The target was a GST C-terminal domain-containing protein from Brassicaceae.

Target sequence: MQWFPALRAAAITKSEDAKAKGMEEVEEGLLRLEEAFVALSKGKPFFGGEDIGLMDICFGSFLVLLKAREKLKGEKLLDESKTPSLCKWADEYLSDDTVKNVVPNVDKIAEFIGELEVKGQS

Starting nanobody, numbered sequentially along the chain: QVQLQESGGGLVQAGGSLRLSCAASAALDSSYWTGWYRQAPGKERAAAAAAHGDLQVYAADSVKGRFTISRDNAKNTVYLQMNSLKPEDTAVYYCAAHNPNEIPELYWGQGTQVTVSS

Here is the predicted structure of the unmutated complex.
């Protein structure tokens, strides 16, 4: 599952070819994760079933970065037409009371990433 | 495939401390996410604490500030330090591991019983 490194690389590169290749890897990885989620969750809200588990914590940390990129670039990376179950999972994870206080604010992460891109360019 | 084996459970008085160990059959590099779950009588198994590499990234509200997950990479061992134990902490504790660079699945230990007497 290589989409997490590809997302970070695509966020900071100036090359349109490298960005396009990175985003293809992100999409492919999300499609594979969608298949795994459907198989593992068995109709329940989380990878761990009814409650947040270790895999939800793991992929939830990467979800914040993905959501921040969506806000910063105006891109749609979690697409309901392609990964409907992950979209539902993302809403359930981000709204869960047990993780709200430990999950970084997506808007602040997007602002921080945007500041790094400006500083890295100048 | 990684095999996990817990140890260090037992009987302890309320207010006491206990350290659980989880031996892994192979090296857990920095990409691994590790965690401790617990299952109290009549309840479902739930995540109590989790780490990514050496960094603790999650603790359930019921154990926050009292439980600390750590690891010793030279020994391929993950620890759960449990302090200020309460009778409500009585449960079977399970070690779990996940590598997001591999097929999405959890590796599980067999569990170790912790009993906290009042």
């Amino acid at each position: 599952m290589q989409w997490f490194p590809a997302l970070r690389a695509a966020a900071i590169t100036k090359s349109e070819d490298a960005k396009a290749k990175g985003m293809e890897e992100v999409e492919e990885g999300l499609l594979r994760l969608e298949e795994a989620f459907v198989a593992l969750s068995k109709g329940k809200p989380f990878f761990g079933g009814e409650d947040i588990g270790l895999m939800d914590i793991c992929f939830g940390s990467f979800l914040v970065l993905l959501k921040a990129r969506e806000k910063l670039k105006g891109e749609k990376l979690l697409d309901e037409s392609k990964t409907p179950s992950l979209c539902k999972w993302a809403d359930e994870y981000l709204s869960d009371d047990t993780v709200k206080n430990v999950v970084p604010n997506v808007d602040k992460i997007a602002e921080f990433i945007g500041e790094l891109e400006v500083k890295g360019q100048s | 495939q990684v095999q996990l084996q817990e140890s260090g459970g037992g009987l302890v008085q309320a207010g006491g401390s206990l350290r659980l160990s989880c031996a892994a059959s192979a090296a857990l590099d920095s990409s691994y996410w590790t965690g401790w779950y617990r299952q109290a009588p009549g309840k479902e198994r739930a995540a109590a604490a989790a780490a990514h590499g050496d960094l603790q990234v999650y603790a359930a509200d019921s154990v926050k500030g009292r439980f600390t997950i750590s690891r010793d990479n030279a020994k391929n061992t993950v620890y759960l330090q449990m302090n200020s134990l309460k009778p409500e902490d009585t449960a079977v504790y399970y070690c779990a591991a996940h590598n997001p660079n591999e097929i999405p699945e959890l590796y599980w230990g067999q569990g170790t019983q912790v009993t906290v007497s009042s």

Nothing was measured in an assay; all structures and effects on binding were predicted by a model.

In the first trial, the binder's CDR3 substitutions Pro100 to Gln and Ile103 to Leu boosted predicted binding. Pro100 had rested against target Cys58 and Phe59, whereas glutamine only grazed target Met1, Phe4, Cys58 and Phe62. Position 103 made no lasting contact with either side chain. Elsewhere, target Phe59 exchanged binder His98 for Pro104, and binder Tyr37 lost its packing against target Gly53. These shifts did not clearly explain the gain, and neither substitution could be credited alone. Both entered the template, the best design so far and the basis for further trials.

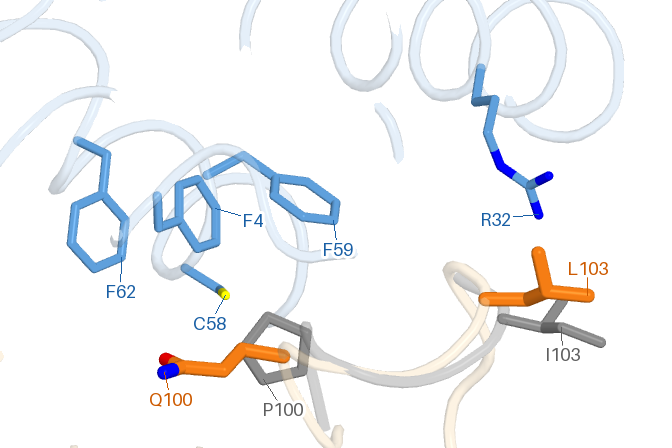
Pro100 to Gln and Ile103 to Leu, with old side chains in gray, new ones in orange, and target Phe4, Arg32, Cys58, Phe59 and Phe62 in blue. These views use one predicted model apiece and draw its polar contacts as dashes; some don't hold up in repeat predictions, and the text doesn't count them.

The binder bearing Asn101 to Asp was predicted to perform like the template. Asparagine had brushed target Met1 and Gln2, while aspartate formed a backbone-to-backbone hydrogen bond with Met1. Such a bond does not use the side chain, and the new charge found no evident partner. Asn101 was kept.

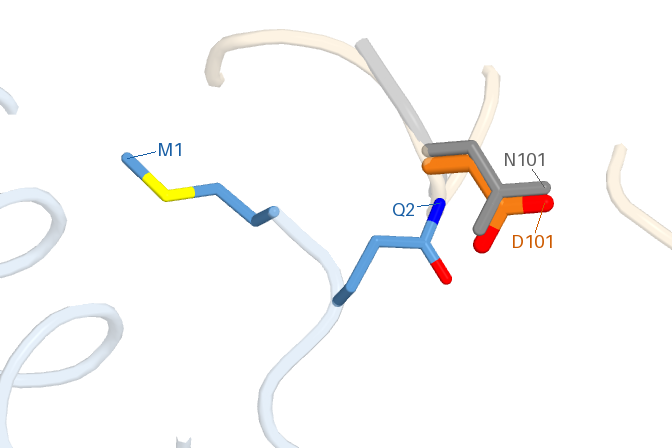
Asn101 to Asp, beside target Met1 and Gln2.

The binder was next changed by Trp33 to His in CDR1. What followed for modelled binding was severe impairment. Tryptophan had covered target Leu54, Ile57, Cys58 and Ser61. Histidine retained all but Ser61, and binder Tyr58 gained target Thr98. The smaller, more polar ring was probably a poor cover for this largely nonpolar helical surface, and Trp33 stayed.

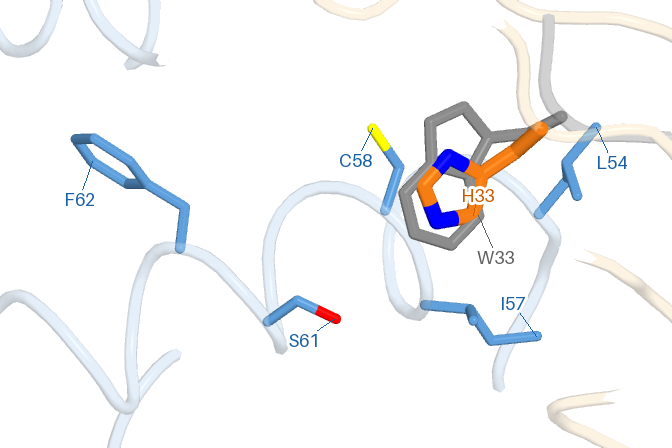
Trp33 to His, with target Leu54, Ile57, Cys58, Ser61 and Phe62.

Predicted binding of the target after Tyr58 to Lys in CDR2 deteriorated. Tyrosine had lain against target Ile57; lysine reached both Ile52 and Ile57, and binder Val57 also met Ile57. Wider contact was not enough, perhaps because a flexible, charged chain suited these isoleucines less than an aromatic ring did. The substitution was dropped.

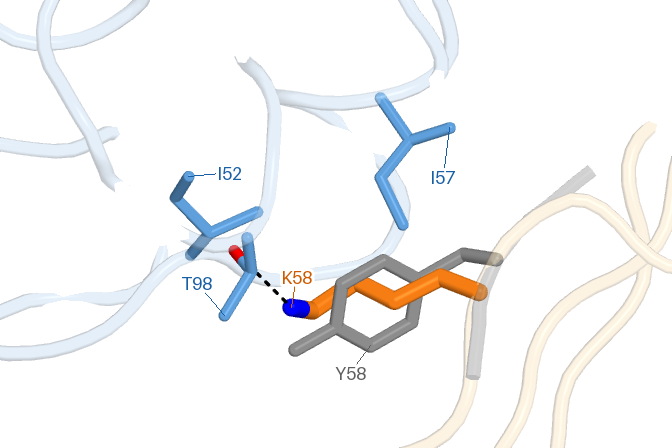
Tyr58 to Lys, with target Ile52, Ile57 and Thr98.

Once Tyr58 to Trp was introduced, the nanobody became a tighter binder in the model. Where tyrosine had engaged only target Ile57, tryptophan spanned Ile52, Ile57 and Thr98 and formed a hydrogen bond to Thr98. Binder Ala50 also settled against Ile57. The indole appeared to suit this patch by combining a broad nonpolar face with a hydrogen-bond donor. Trp58 joined the template.

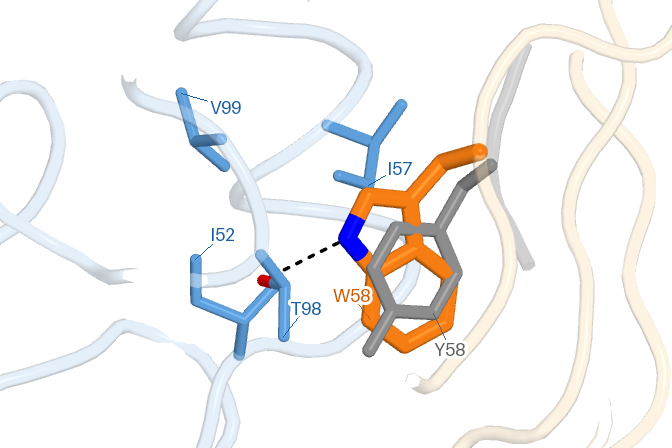
Tyr58 to Trp, with target Ile52, Ile57, Thr98 and Val99.

In this binder, Gly35 to Phe together with Pro104 to Val sharply reduced predicted binding. Gly35, in CDR1, had just reached target Leu54, and Pro104 had nestled among target Met1, Ala36, Met55 and Phe59. The variant could not be placed reliably on the target. A ring replacing glycine may have crowded Leu54, but this trial could not separate the substitutions. Neither was kept.

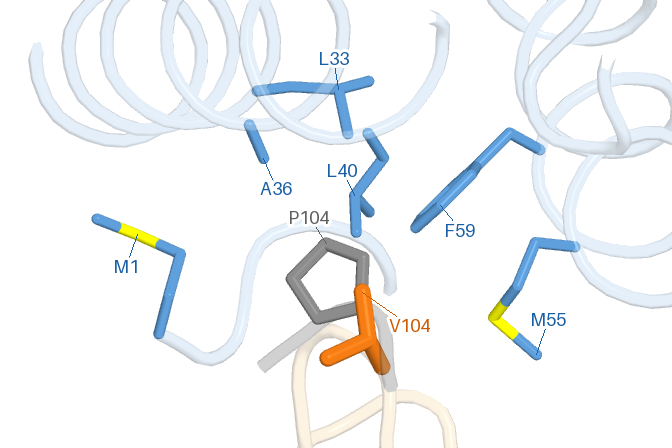
Pro104 to Val, with target Met1, Leu33, Ala36, Leu40, Met55 and Phe59.

The binder bearing Thr34 to Gln and Glu105 to Tyr matched the template in computed binding. Before and after, position 34 only skimmed target Leu54, and position 105 target Met55. Binder Pro104 traded target Met1 for Leu33. Both substituted positions seemed too peripheral to matter much, and the template stood.

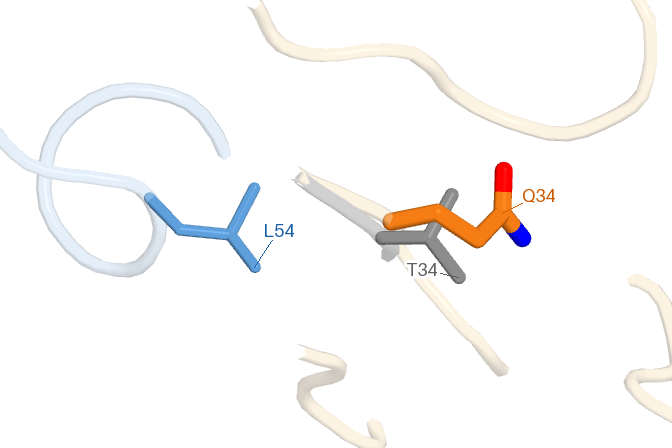
Thr34 to Gln, near target Leu54.

The binder was then changed by Thr34 to Phe, with no net effect on predicted binding. Like threonine, phenylalanine made only glancing contact with target Leu54, so its larger nonpolar surface apparently went unused. A backbone hydrogen bond appeared between binder Asn101 and target Met1, again without evident benefit. Thr34 remained.

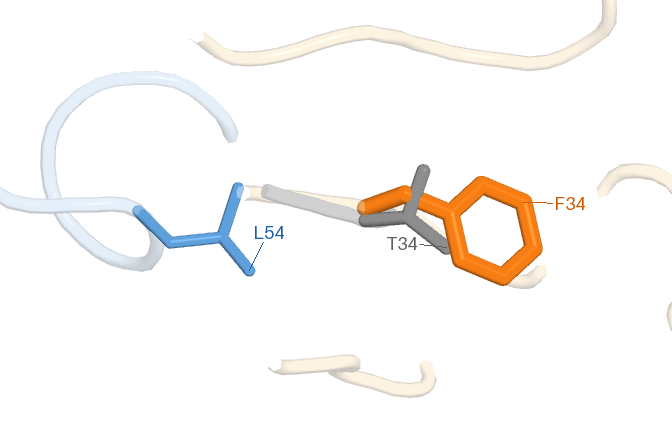
Thr34 to Phe, near target Leu54.

Modelled binding after Gly35 to Tyr and Pro104 to Tyr deteriorated greatly. In the template, glycine had bordered target Leu54 and proline had met target Met1, Ala36, Met55 and Phe59, but the variant gave no trustworthy arrangement to compare. An aromatic ring at position 35 was the feature shared with the earlier unplaced variant, although position 104 had changed both times. The pair was discarded.

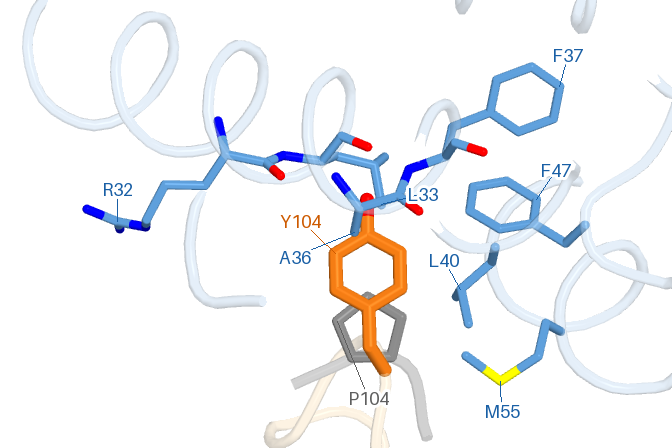
Pro104 to Tyr, with the variant laid onto the template's pose, near target Arg32, Leu33, Ala36, Phe37, Leu40, Phe47 and Met55.

Once Glu105 to Val was introduced, the nanobody was predicted to bind neither more tightly nor more weakly. Valine, like glutamate, scarcely reached target Met55, and binder Pro104 again shifted from target Met1 to Leu33. Acidic, aromatic and branched side chains had now fared alike at position 105, suggesting that the target asked little of it. Glu105 was retained.

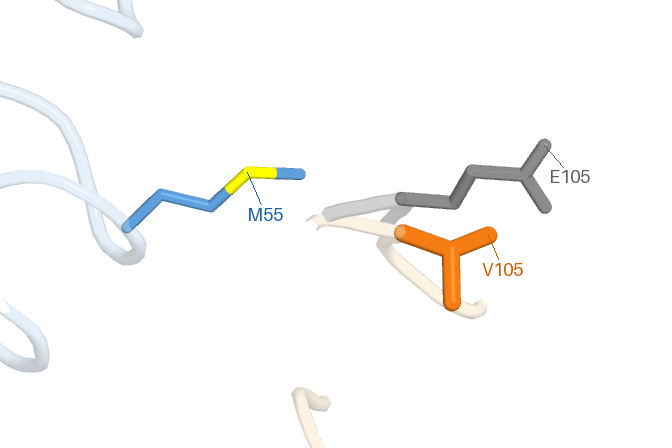
Glu105 to Val, near target Met55.

In this binder, Trp58 to Tyr combined with Pro104 to Leu did not appreciably alter expected binding. Tyrosine kept contact with target Ile52, Ile57 and Thr98 but lacked the hydrogen bond. Leucine held target Ala36 and reached Leu40, giving up Met1, Met55 and Phe59. Binder Tyr37, His98 and Leu103 gained target Gly53, Leu54 and Arg32, respectively, while binder Leu106 left Met55. Since tryptophan had earlier surpassed tyrosine, a gain at 104 may have offset a loss at 58, though leucine was not tested alone. The template was unchanged.

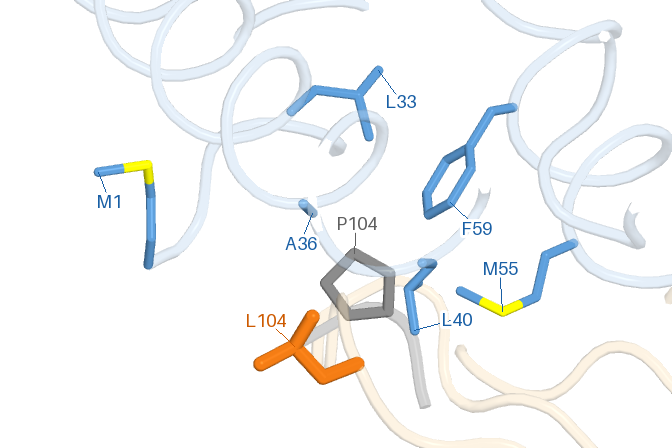
Pro104 to Leu, with target Met1, Leu33, Ala36, Leu40, Met55 and Phe59.

The binder bearing Leu106 to Ile in CDR3 performed like the template in the model. Leucine had bridged target Leu54 and Met55; isoleucine held only Met55, while binder His98 picked up Leu54. The nonpolar patch thus stayed covered, which may explain the tolerance. Leu106 was kept.

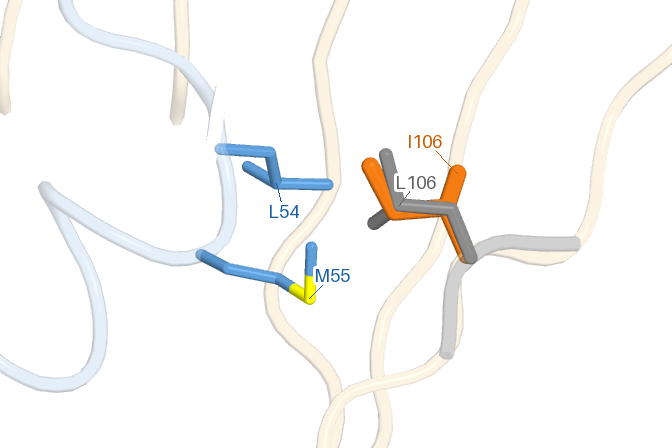
Leu106 to Ile, with target Leu54 and Met55.

The binder was changed by Pro104 to Ile, and no net change in predicted binding followed. Isoleucine lay against target Ala36 and Leu40, relinquishing proline's contacts with Met1, Met55 and Phe59. Binder His98 gained target Leu54, and binder Leu103 gained target Leu33. One set of nonpolar contacts seemed to have replaced another of similar worth, and the substitution was not adopted.

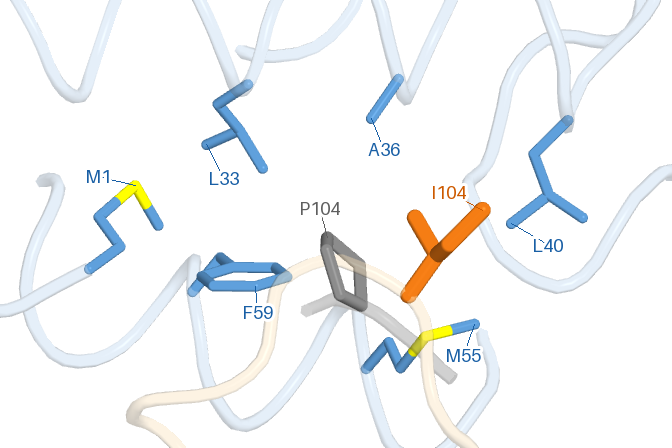
Pro104 to Ile, with target Met1, Leu33, Ala36, Leu40, Met55 and Phe59.

Computed binding of the target after Pro104 to Tyr alone improved. Tyrosine likewise left target Met1, Met55 and Phe59 to lie on Ala36 and Leu40. Binder Leu103 now engaged target Arg32 and Leu33, binder His98 gained target Leu54, and binder Leu106 lost target Met55. Because isoleucine had reached the same partners without benefit, the advantage plausibly came from a broad ring lying over the small alanine, or from the seating of Leu103. Tyr104 entered the template. The result also identified Gly35 to Tyr as the damaging member of the earlier pair.

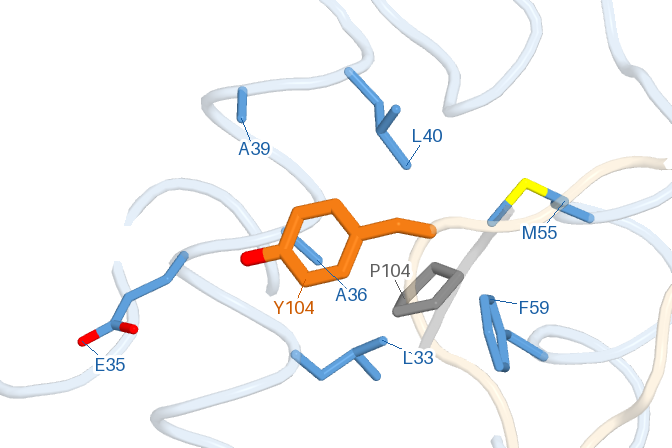
Pro104 to Tyr, with target Leu33, Glu35, Ala36, Ala39, Leu40, Met55 and Phe59.

Once Tyr104 to Val was introduced, the nanobody became a weaker binder by prediction. Valine preserved the contacts with target Ala36 and Leu40 and added Phe47 and Met55, while binder Leu103 gained target Ala36 and binder Leu106 regained target Met55. The contacts alone did not explain the decline; the shape of the aromatic ring may have mattered more than the range of neighbours. Tyr104 stayed.

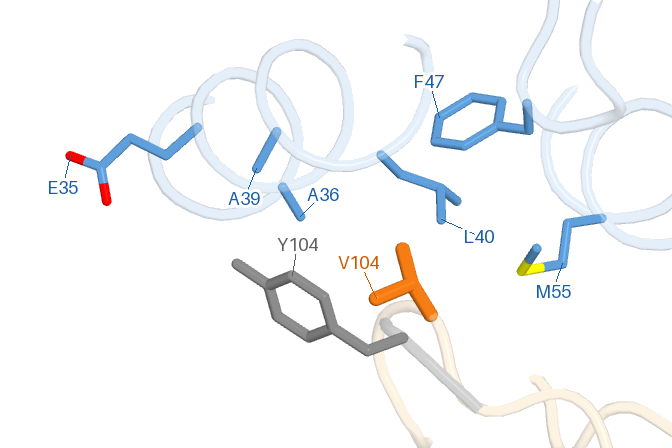
Tyr104 to Val, with target Glu35, Ala36, Ala39, Leu40, Phe47 and Met55.

In this binder, Ala96 to Leu at the base of CDR3 reduced modelled binding. Neither side chain did more than graze target Leu54, but binder Trp33 lost its packing against that residue. The added bulk probably disturbed a useful neighbour without supplying a firm contact of its own. Ala96 was retained.

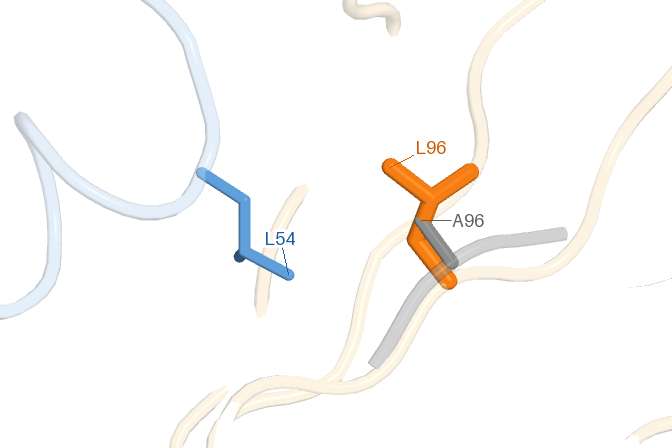
Ala96 to Leu, near target Leu54.

The binder bearing Ala59 to Leu in CDR2 was predicted to perform like the template. Both side chains had only marginal contact with target Thr98, suggesting that the longer one found nothing to bury. Ala59 remained.

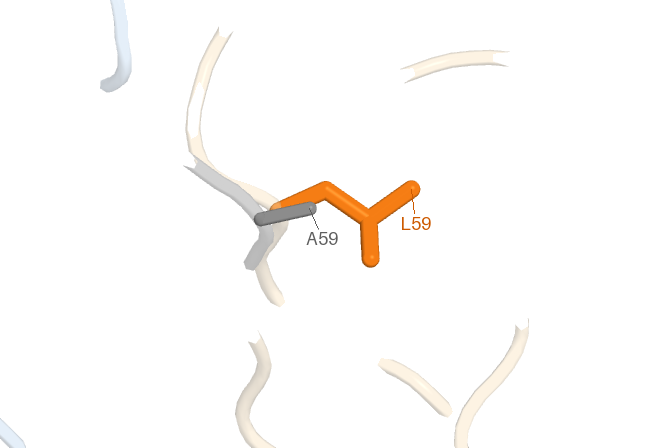
Ala59 to Leu, with no target residue close enough to be drawn.

The best design overall carried Tyr58 to Trp, Pro100 to Gln, Ile103 to Leu and Pro104 to Tyr. It was predicted to bind far better than the starting nanobody, and its interface was modelled with confidence.

Final sequence: QVQLQESGGGLVQAGGSLRLSCAASAALDSSYWTGWYRQAPGKERAAAAAAHGDLQVWAADSVKGRFTISRDNAKNTVYLQMNSLKPEDTAVYYCAAHNQNELYELYWGQGTQVTVSS

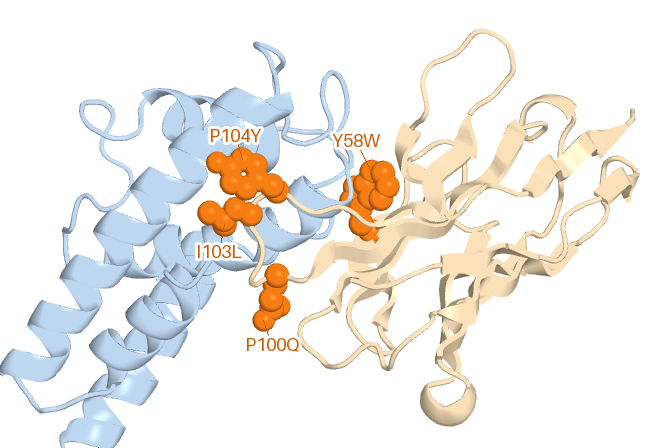
The whole final complex, with the target in pale blue, the binder in pale orange, and side chains that differ from the start as orange spheres.

The predictions favored a binder that covered the target's nonpolar helical surface with well-placed rings. Binder Trp33 lay across target Leu54, Ile57, Cys58 and Ser61. Binder Trp58 covered target Ile52 and Ile57 and hydrogen-bonded to Thr98, while binder Tyr104 rested on target Ala36 and Leu40. Around them, binder Tyr37, His98 and Leu106 converged on target Leu54, with Tyr37 bonding to its backbone and His98 extending to target Met55, Cys58 and Phe59. Binder Ala50 met target Ile57, binder Gln100 met target Phe62, and binder Leu103 met target Arg32 and Leu33, although their separate contributions were not tested.

On the binder, the predictions also favored keeping Gly35 and Ala96 small, and avoiding histidine at 33, lysine at 58 and valine in place of Tyr104. The substitutions tried at 34, 59, 101, 105 and 106 made little difference. Extra bulk appeared most useful as an aromatic ring at 58 or 104, and costly at the small residues beside target Leu54.